The target was a rhodanese-related sulfurtransferase from Streptomyces. Its binding site centered on a helix near the C-terminus, flanked by a strand and by the N-terminal region. This document describes computed structures and binding effects, none of which were measured.

Target sequence: MPGDPLSFLTAWYTDQCDGDWEHAYGIRIETLDNPGWSVELDLEETALHGATLDRTETAESAESAERDSWIQAWSDGSVFHLRCGPADLGAAVERFRDFAALHGREGRPS

Starting nanobody (VHH): DVQLVESGGGLVQAGGSLRLSCAASGFTFSDKLMYWGRQAPGKGREWVSGISSSGYITAYASSVKGRFTISRDNAKNTLYLQMNNLKPEDTALYYCARADVSPDSLKITLYWGQGTQVTVSS

Structure prediction before any mutation:
């Protein structure tokens, strides 16, 4: 069983593709000059539409012997945002996986 | 083997507070999403709250938001639910659950504990 963040991201994206959604919405991944990563995932017309998450920053304690380990995750209900350090992309995507698992139960269609 | 043992329930007057605990064993607690659910007499089981493996992402049913706080201590393999401003309608058997998320199907499989009774009197 892959706990692999990339496998999850691929599966989630594929689940949203119905012939229409992927023409208006999607996922955007880019690098930051911090350095780091920025990921945006559109929630419109998904089971997660309307689910919010307040912006908070966490550091990966196991990464404290390494350079800049940080993750920010938040959602305004229309877009889920991740920003993270250069080595943190996998852990950041896991935050979205957990968000999807937790917020899909708040009366949203599964 | 997998065990989830809830405790901390009891009888309390409306407006009061209780803190529930769920002791987990038989799996790597720090890797799992955890839920609280409840079942009132004559009703089906209702999801109450959930928390991510790291504890940084939480969610609540609208009926308890602002009154209940979910938390976890991964060093102690324990899940908590702080319940404030309790109302008679919160009377229920409260269960914790381990939530397994399937990467391939995005389905969630739940493994429930035995429950702890909370009774809120007026």
């Amino acid at each position: 069983m892959p706990g692999d963040p990339l496998s999850f991201l691929t599966a989630w994206y594929t689940d949203q593709c119905d012939g229409d959604w992927e023409h208006a919405y999607g996922i955007r991944i880019e690098t930051l000059d911090n350095p780091g990563w920025s990921v945006e995932l559109d929630l419109e017309e998904t089971a997660l539409h309307g689910a919010t998450l307040d912006r908070t920053e966490t550091a990966e304690s196991a990464e404290s012997a390494e350079r800049d380990s940080w993750i920010q995750a938040w959602s305004d209900g229309s877009v889920f945002h991740l920003r993270c350090g250069p080595a943190d992309l996998g852990a950041a995507v896991e935050r979205f996986r957990d968000f999807a698992a937790l917020h899909g139960r708040e009366g949203r269609p599964s | 083997d997998v065990q989830l043992v809830e405790s901390g329930g009891g009888l309390v007057q409306a407006g009061g507070s209780l803190r529930l605990s769920c002791a987990a064993s038989g799996f790597t607690f720090s890797d799992k999403l955890m839920y609280w659910g409840r079942q009132a007499p004559g009703k089906g089981r209702e999801w109450v709250s959930g928390i991510s493996s790291s504890g940084y992402i939480t969610a609540y049913a609208s009926s308890v938001k602002g009154r209940f706080t979910i938390s976890r201590d991964n060093a102690k393999n324990t899940l908590y639910l702080q319940m404030n401003n309790l109302k008679p309608e919160d009377t229920a058997l409260y269960y914790c659950a381990r939530a397994d998320v399937s990467p391939d199907s995005l389905k969630i499989t739940l493994y429930w504990g035995q429950g702890t009774q909370v009774t809120v009197s007026s």

Residues are numbered sequentially along each chain, without an antibody scheme. At the start, binder L33, Y35, I57 and A59 gathered around target L102, and Y35 hydrogen-bonded to the backbone of target A101. From CDR3, binder V101 met target A101 and binder L106 met target F8. Each variant was compared with the baseline, the best design up to that point.

## Variant 1: T58K

Binder T58, in CDR2, only grazed target L102 and H103. With lysine there, computed binding stayed about level, and threonine was kept. K58 also brushed target L53, while binder Y56 lost its contact with target T58. The position was probably too peripheral to matter much.

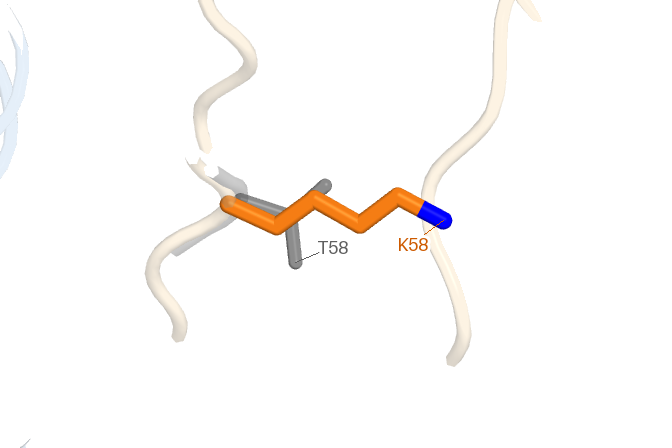
T58K, with the old side chain gray and the new one orange; target residues, blue elsewhere, are too distant to appear. The close-ups each come from a single predicted structure, whose polar contacts are dashed; a bond that most other predictions lack is treated as absent in the text.

## Variant 2: I57Y

Binder I57, also in CDR2, lay against target L53, R95, F99 and L102. The tyrosine variant was predicted to bind worse and was set aside. It could not be placed reliably on the target. A large ring with a polar tip may have fitted this mostly hydrophobic patch poorly.

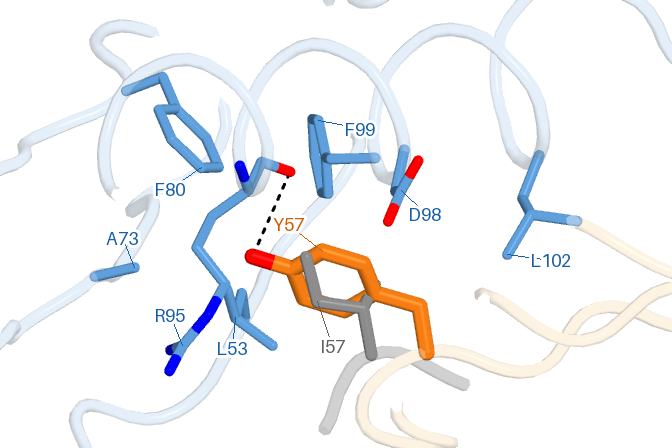
I57Y among target residues including L53, R95, F99 and L102.

## Variant 3: Y56I

Binder Y56 rested on target T58 and R95. Isoleucine came out ahead in the prediction and entered the baseline. I56 packed against target T56 and T58, and in CDR3, binder P103 picked up target P2. A compact, beta-branched side chain plausibly suited the threonines of this strand better than an aromatic ring did.

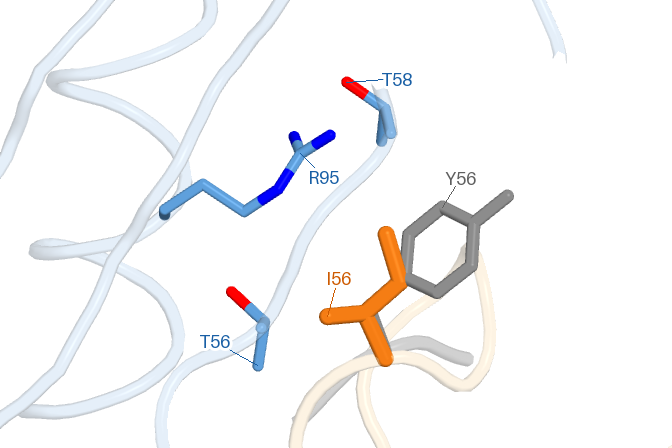
Y56I beside target T56, T58 and R95.

## Variant 4: S52K and D100Y

Binder S52 sat against target D98, whereas D100 in CDR3 had no steady partner. Computed binding went down sharply, and both mutations were dropped. No dependable pose emerged. Although lysine might seem to complement an aspartate, it may have lacked room where serine had fitted. D100Y could also have been responsible.

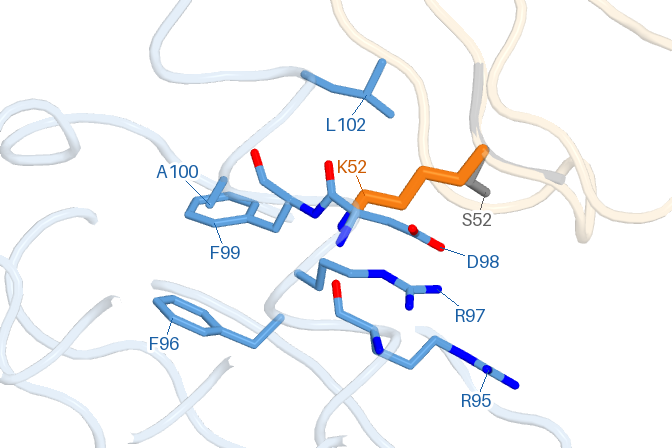
S52K, with the variant laid onto the earlier design's pose, near target R95, D98, F99 and L102.

## Variant 5: T58K and V101I

Binder T58 lightly touched target L102 and H103, and binder V101 by now only skimmed target A101. The pair made little difference to predicted binding and was not retained. Both new side chains remained marginal. Elsewhere, binder P103 traded packing on target P2 for a backbone hydrogen bond with G3, binder S105 gained target F8 and R97, and binder L106 lost F8. These shifts may have offset one another.

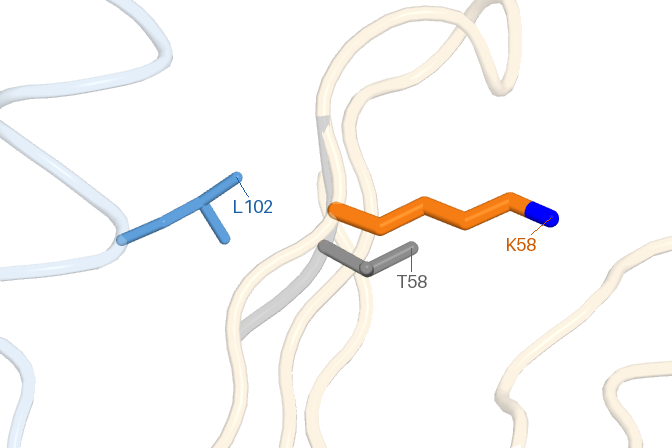
T58K near target L102.

## Variant 6: S102K

Binder S102, in CDR3, made no lasting contact with the target. The lysine variant was predicted to bind about equally well, so the baseline stood. K102 found no partner either, which suggested that its length and charge were accommodated in solvent.

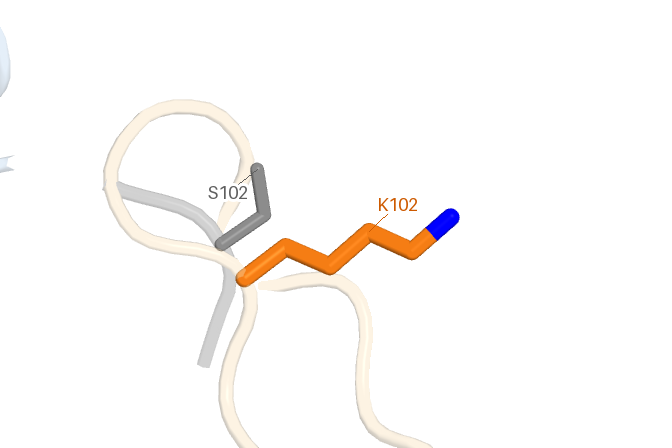
S102K, with no target residue close enough to be drawn.

## Variant 7: S105G

Binder S105 also lacked a steady contact in the baseline. Glycine gave a better predicted binder and was carried forward. G105 brushed target F8, binder I57 gained target D98, and binder L106 exchanged target F8 for D15. Binder I56 and P103 lost target T56 and P2, respectively. Removing the side chain, or freeing the backbone, may have let CDR3 settle more comfortably against the N-terminal helix.

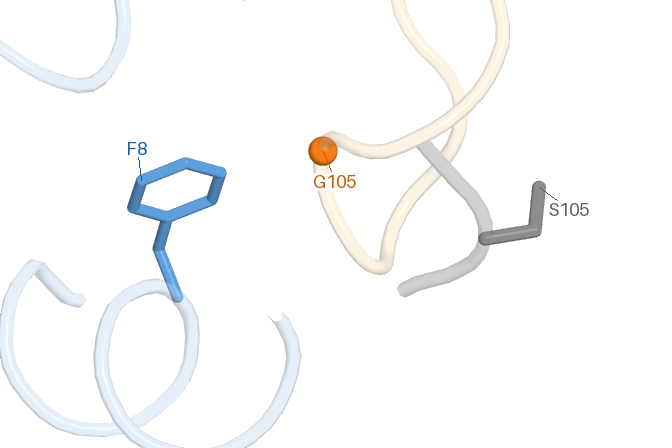
S105G near target F8, with the old binder laid onto the new pose.

## Variant 8: G105K and L110F

Binder G105 just reached target F8, while L110 had no regular contact. This variant was predicted to bind far worse and was discarded. F110 packed on target G107 and P109, and binder W112 and P103 gained target P109 and P2, respectively. However, K105 had no steady partner, and binder L106 lost target D15. Giving up the glycine may have outweighed the added contacts, though neither mutation was tested alone.

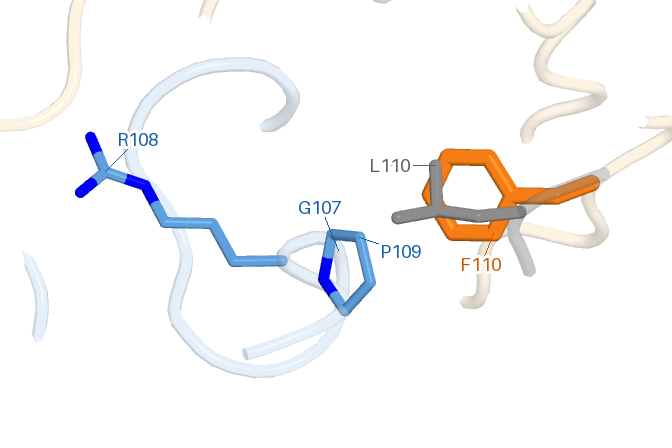
L110F beside target G107, R108 and P109.

## Variant 9: I56W and I108N

Binder I56 leaned on target T58 and R95, and binder I108 on target A101. The double mutant came out far behind in the prediction, so both isoleucines stayed. W56 added target T56 and E57, and N108 hydrogen-bonded to the backbone of A101. These contacts did not explain the loss. Excess bulk at 56 and the cost of burying an amide at 108 were both possible causes.

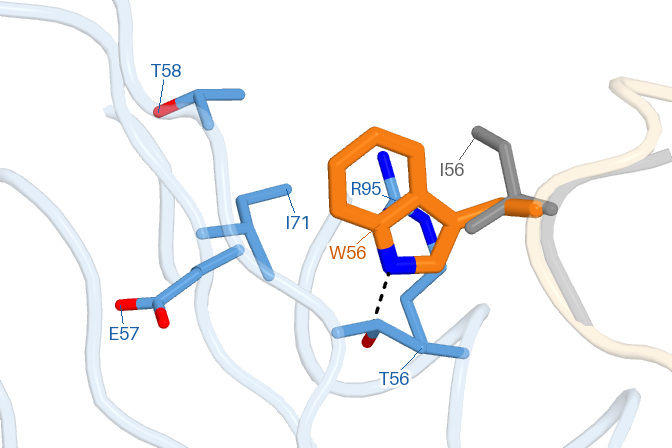
I56W with target T56, E57, T58, I71 and R95.

## Variant 10: I56L

Binder I56, still against target T58 and R95, was exchanged for its isomer. Leucine was expected to hurt binding and was not adopted. L56 held on to R95 but lost target T58. Because the two side chains match in size, shape was the likely cause: branching next to the backbone seemed to put isoleucine in better touch with the strand.

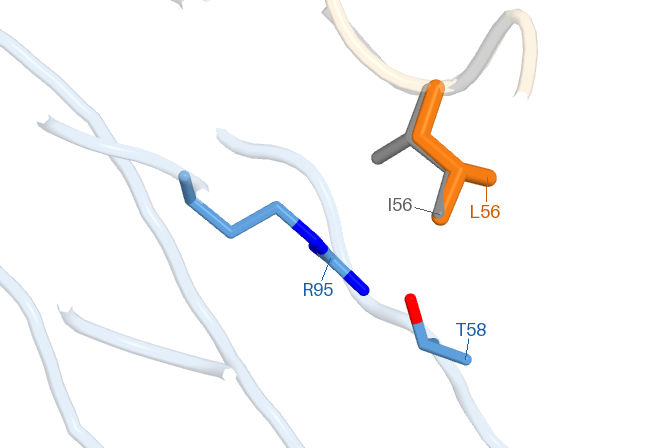
I56L next to target T58 and R95.

## Variant 11: S54N and I108V

Binder S54, in CDR2, had no consistent contact, and binder I108 rested on target A101. Computed binding went up, and both mutations joined the baseline. N54 still had no steady partner and V108 still met A101, so the contacts offered no explanation. Valine may have fitted more snugly, or asparagine may have steadied CDR2.

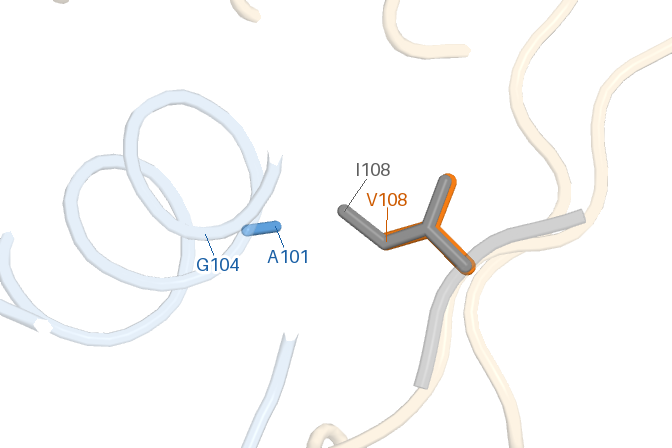
I108V near target A101 and G104.

## Variant 12: I51F and G105L

Binder I51 made glancing contact with target L102, as binder G105 did with target F8. The variant was a much poorer predicted binder and went no further. Its placement was too uncertain to assign contacts. Leucine may have undone the advantage of glycine at 105, or phenylalanine may have distorted the base of CDR2.

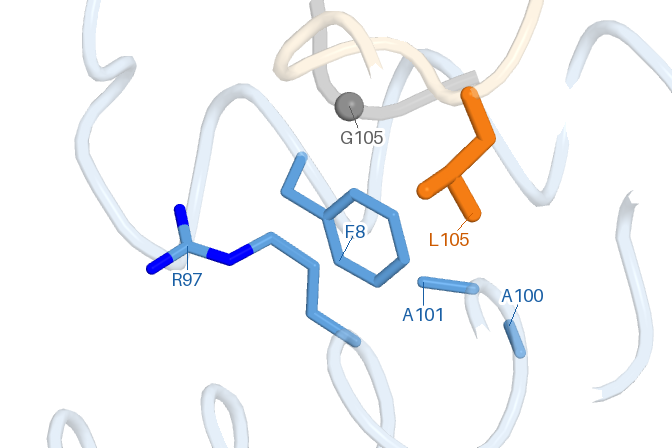
G105L with target F8, R97, A100 and A101.

## Variant 13: A99G and P103E

In CDR3, binder A99 had no stable contact, while P103 by now shared a backbone hydrogen bond with target G3. The variant was predicted to bind better and became the baseline. E103 preserved that bond, and G99 remained without a partner. Binder V101 gained target P2, and binder L106 regained target F8. Both mutations allow more backbone freedom, which may have improved the loop's fit, but neither could be credited alone.

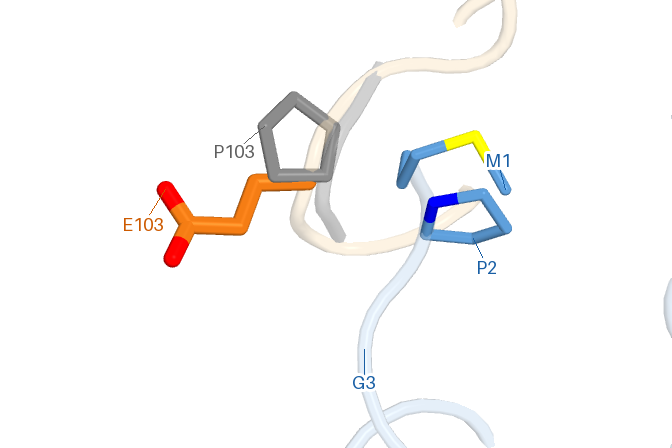
P103E beside target M1, P2 and G3.

## Variant 14: I57E

Binder I57 was nestled among target R95, D98, F99 and L102. With glutamate, computed binding went down, and isoleucine remained. E57 contacted target L53, F99 and L102. Meanwhile binder I56 lost target T58 and R95, and framework K65 lost a hydrogen bond to target T52. A charge among hydrophobic residues, close to the acidic D98, probably unsettled this side of the interface.

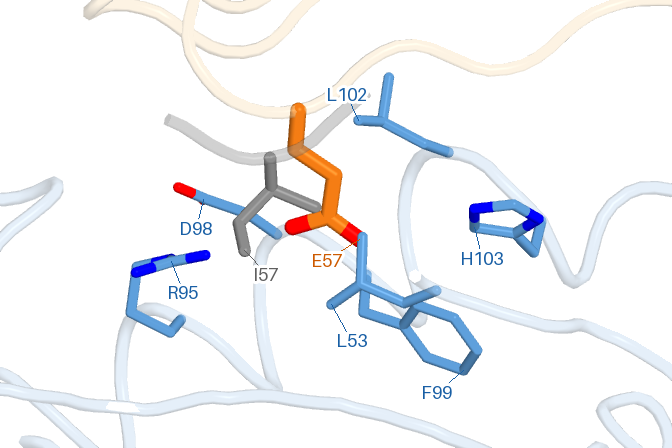
I57E among target L53, R95, D98, F99, L102 and H103.

## Variant 15: G50T and S102R

Binder G50 lay just within reach of target L102, and binder S102 now skimmed target P2. Together the mutations were expected to hurt binding badly, and neither was kept. There was no trustworthy pose. Since position 102 had tolerated lysine on an earlier baseline, crowding by T50 was the likelier cause.

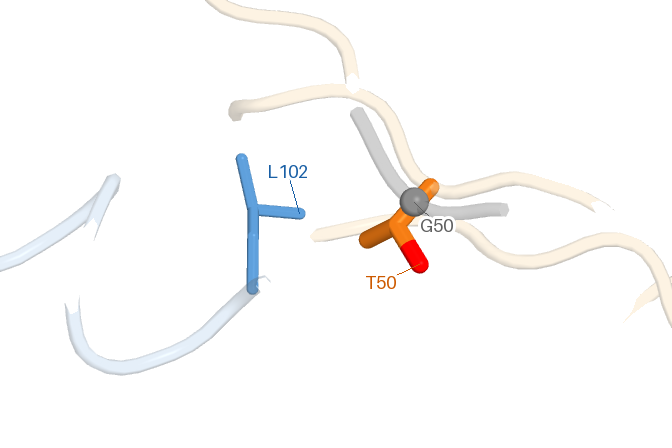
G50T next to target L102.

## Variant 16: I51M

Binder I51 touched target L102 only lightly. Methionine left predicted binding essentially unchanged, and the baseline held. M51 made the same faint contact, so a flexible hydrophobic side chain of similar size appeared to be an adequate substitute.

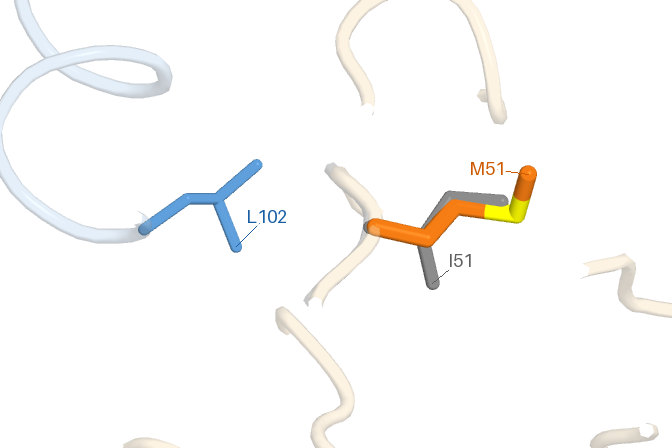
I51M near target L102.

## Variant 17: G50Y

Binder G50, at the edge of target L102, was this time mutated alone. Computed binding fell steeply, and glycine was retained. The model gave no reliable arrangement for the complex. As with threonine, a side chain here probably took up space that the target helix needed to approach the nanobody.

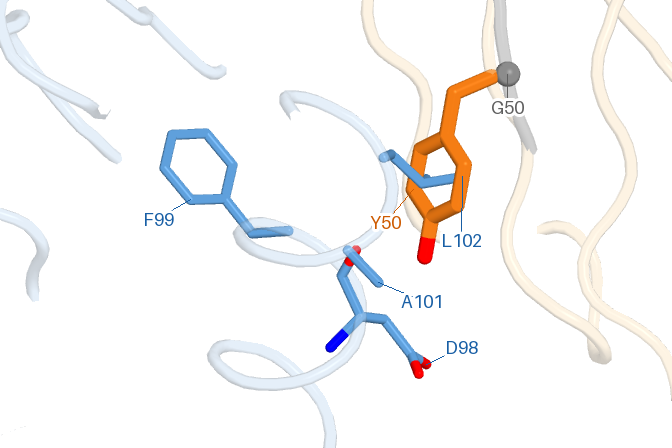
G50Y, with the variant laid onto the earlier design's pose, near target D98, F99, A101 and L102.

## Variant 18: S102Q and E103F

Binder S102 grazed target P2, and binder E103 held the backbone hydrogen bond to target G3. The pair came out behind in the prediction and was dropped. Neither new residue kept a steady contact. A backbone bond does not directly involve the side chain, so its loss suggested that one or both mutations had shifted the loop relative to the target's N-terminus.

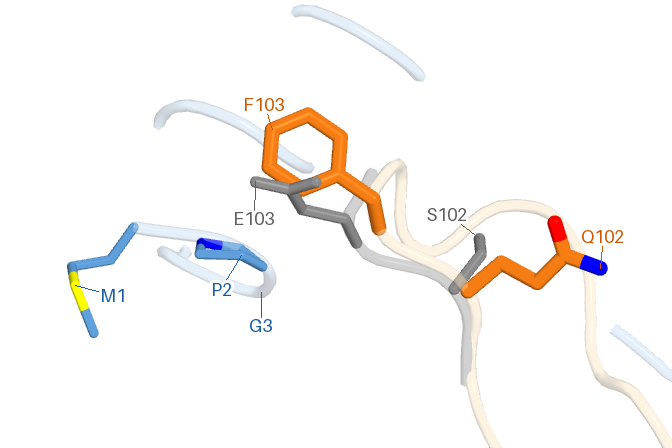
E103F and S102Q with target M1, P2 and G3.

## Variant 19: I51H and T109Q

Binder I51 and T109 made slight contact with target L102 and S110, respectively. The variant was a poorer predicted binder and did not replace the baseline. H51 still brushed L102, while Q109 lost S110. That loss may have mattered, or a polar ring may have suited position 51 less well than isoleucine or methionine.

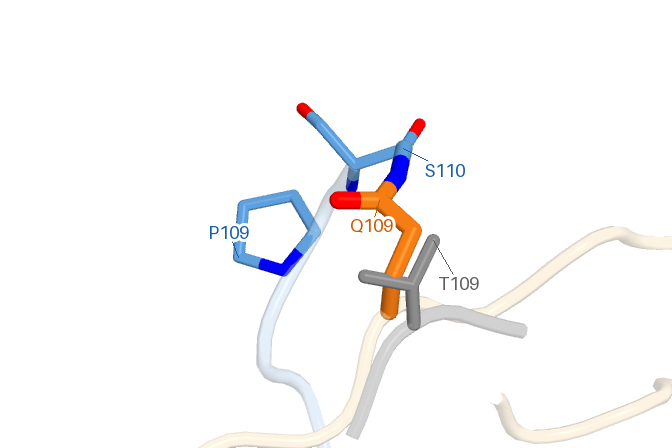
T109Q beside target P109 and S110.

## The overall best design

Variant 13 was the best of the series and was predicted to bind far better than the start, with a confidently modelled interface. It carried S54N, Y56I, A99G, P103E, S105G and I108V.

Final sequence: DVQLVESGGGLVQAGGSLRLSCAASGFTFSDKLMYWGRQAPGKGREWVSGISSNGIITAYASSVKGRFTISRDNAKNTLYLQMNNLKPEDTALYYCARGDVSEDGLKVTLYWGQGTQVTVSS

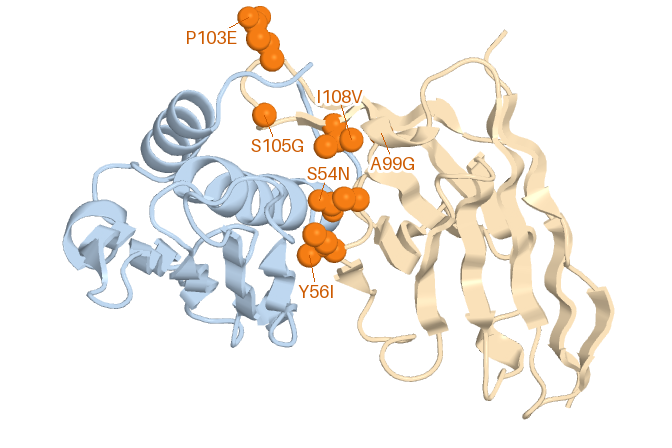
The final complex, with the target pale blue, the binder pale orange and side chains that differ from the start as orange spheres.

## What the predictions favored

The interface centered on target L102, surrounded by binder L33, Y35, I57 and A59, with hydrogen bonds from binder Y35 to target A101 and from binder K65 to target T52. Of these binder positions only 57 was varied, and the predictions favored aliphatic isoleucine over an aromatic or acidic residue. At binder position 56, facing target T56, T58 and R95, they preferred beta-branched isoleucine to tyrosine or leucine.

In CDR3, the favored design had glycine at 105, L106 against target F8, A11, W12 and D15, and a small hydrophobic residue at 108 against target A101. Binder V101 and the backbone of E103 held target P2 and G3, with G99 and E103 supported only as a pair.

The predictions argued against bulk at binder position 50 and, less certainly because those mutations came in pairs, at 52 and 105. Lysine at 58 or 102 and methionine at 51 made little difference. Overall, computed binding favored compact hydrophobic side chains at the packing sites and small residues where the chains came close, while extra contacts alone did not ensure a gain.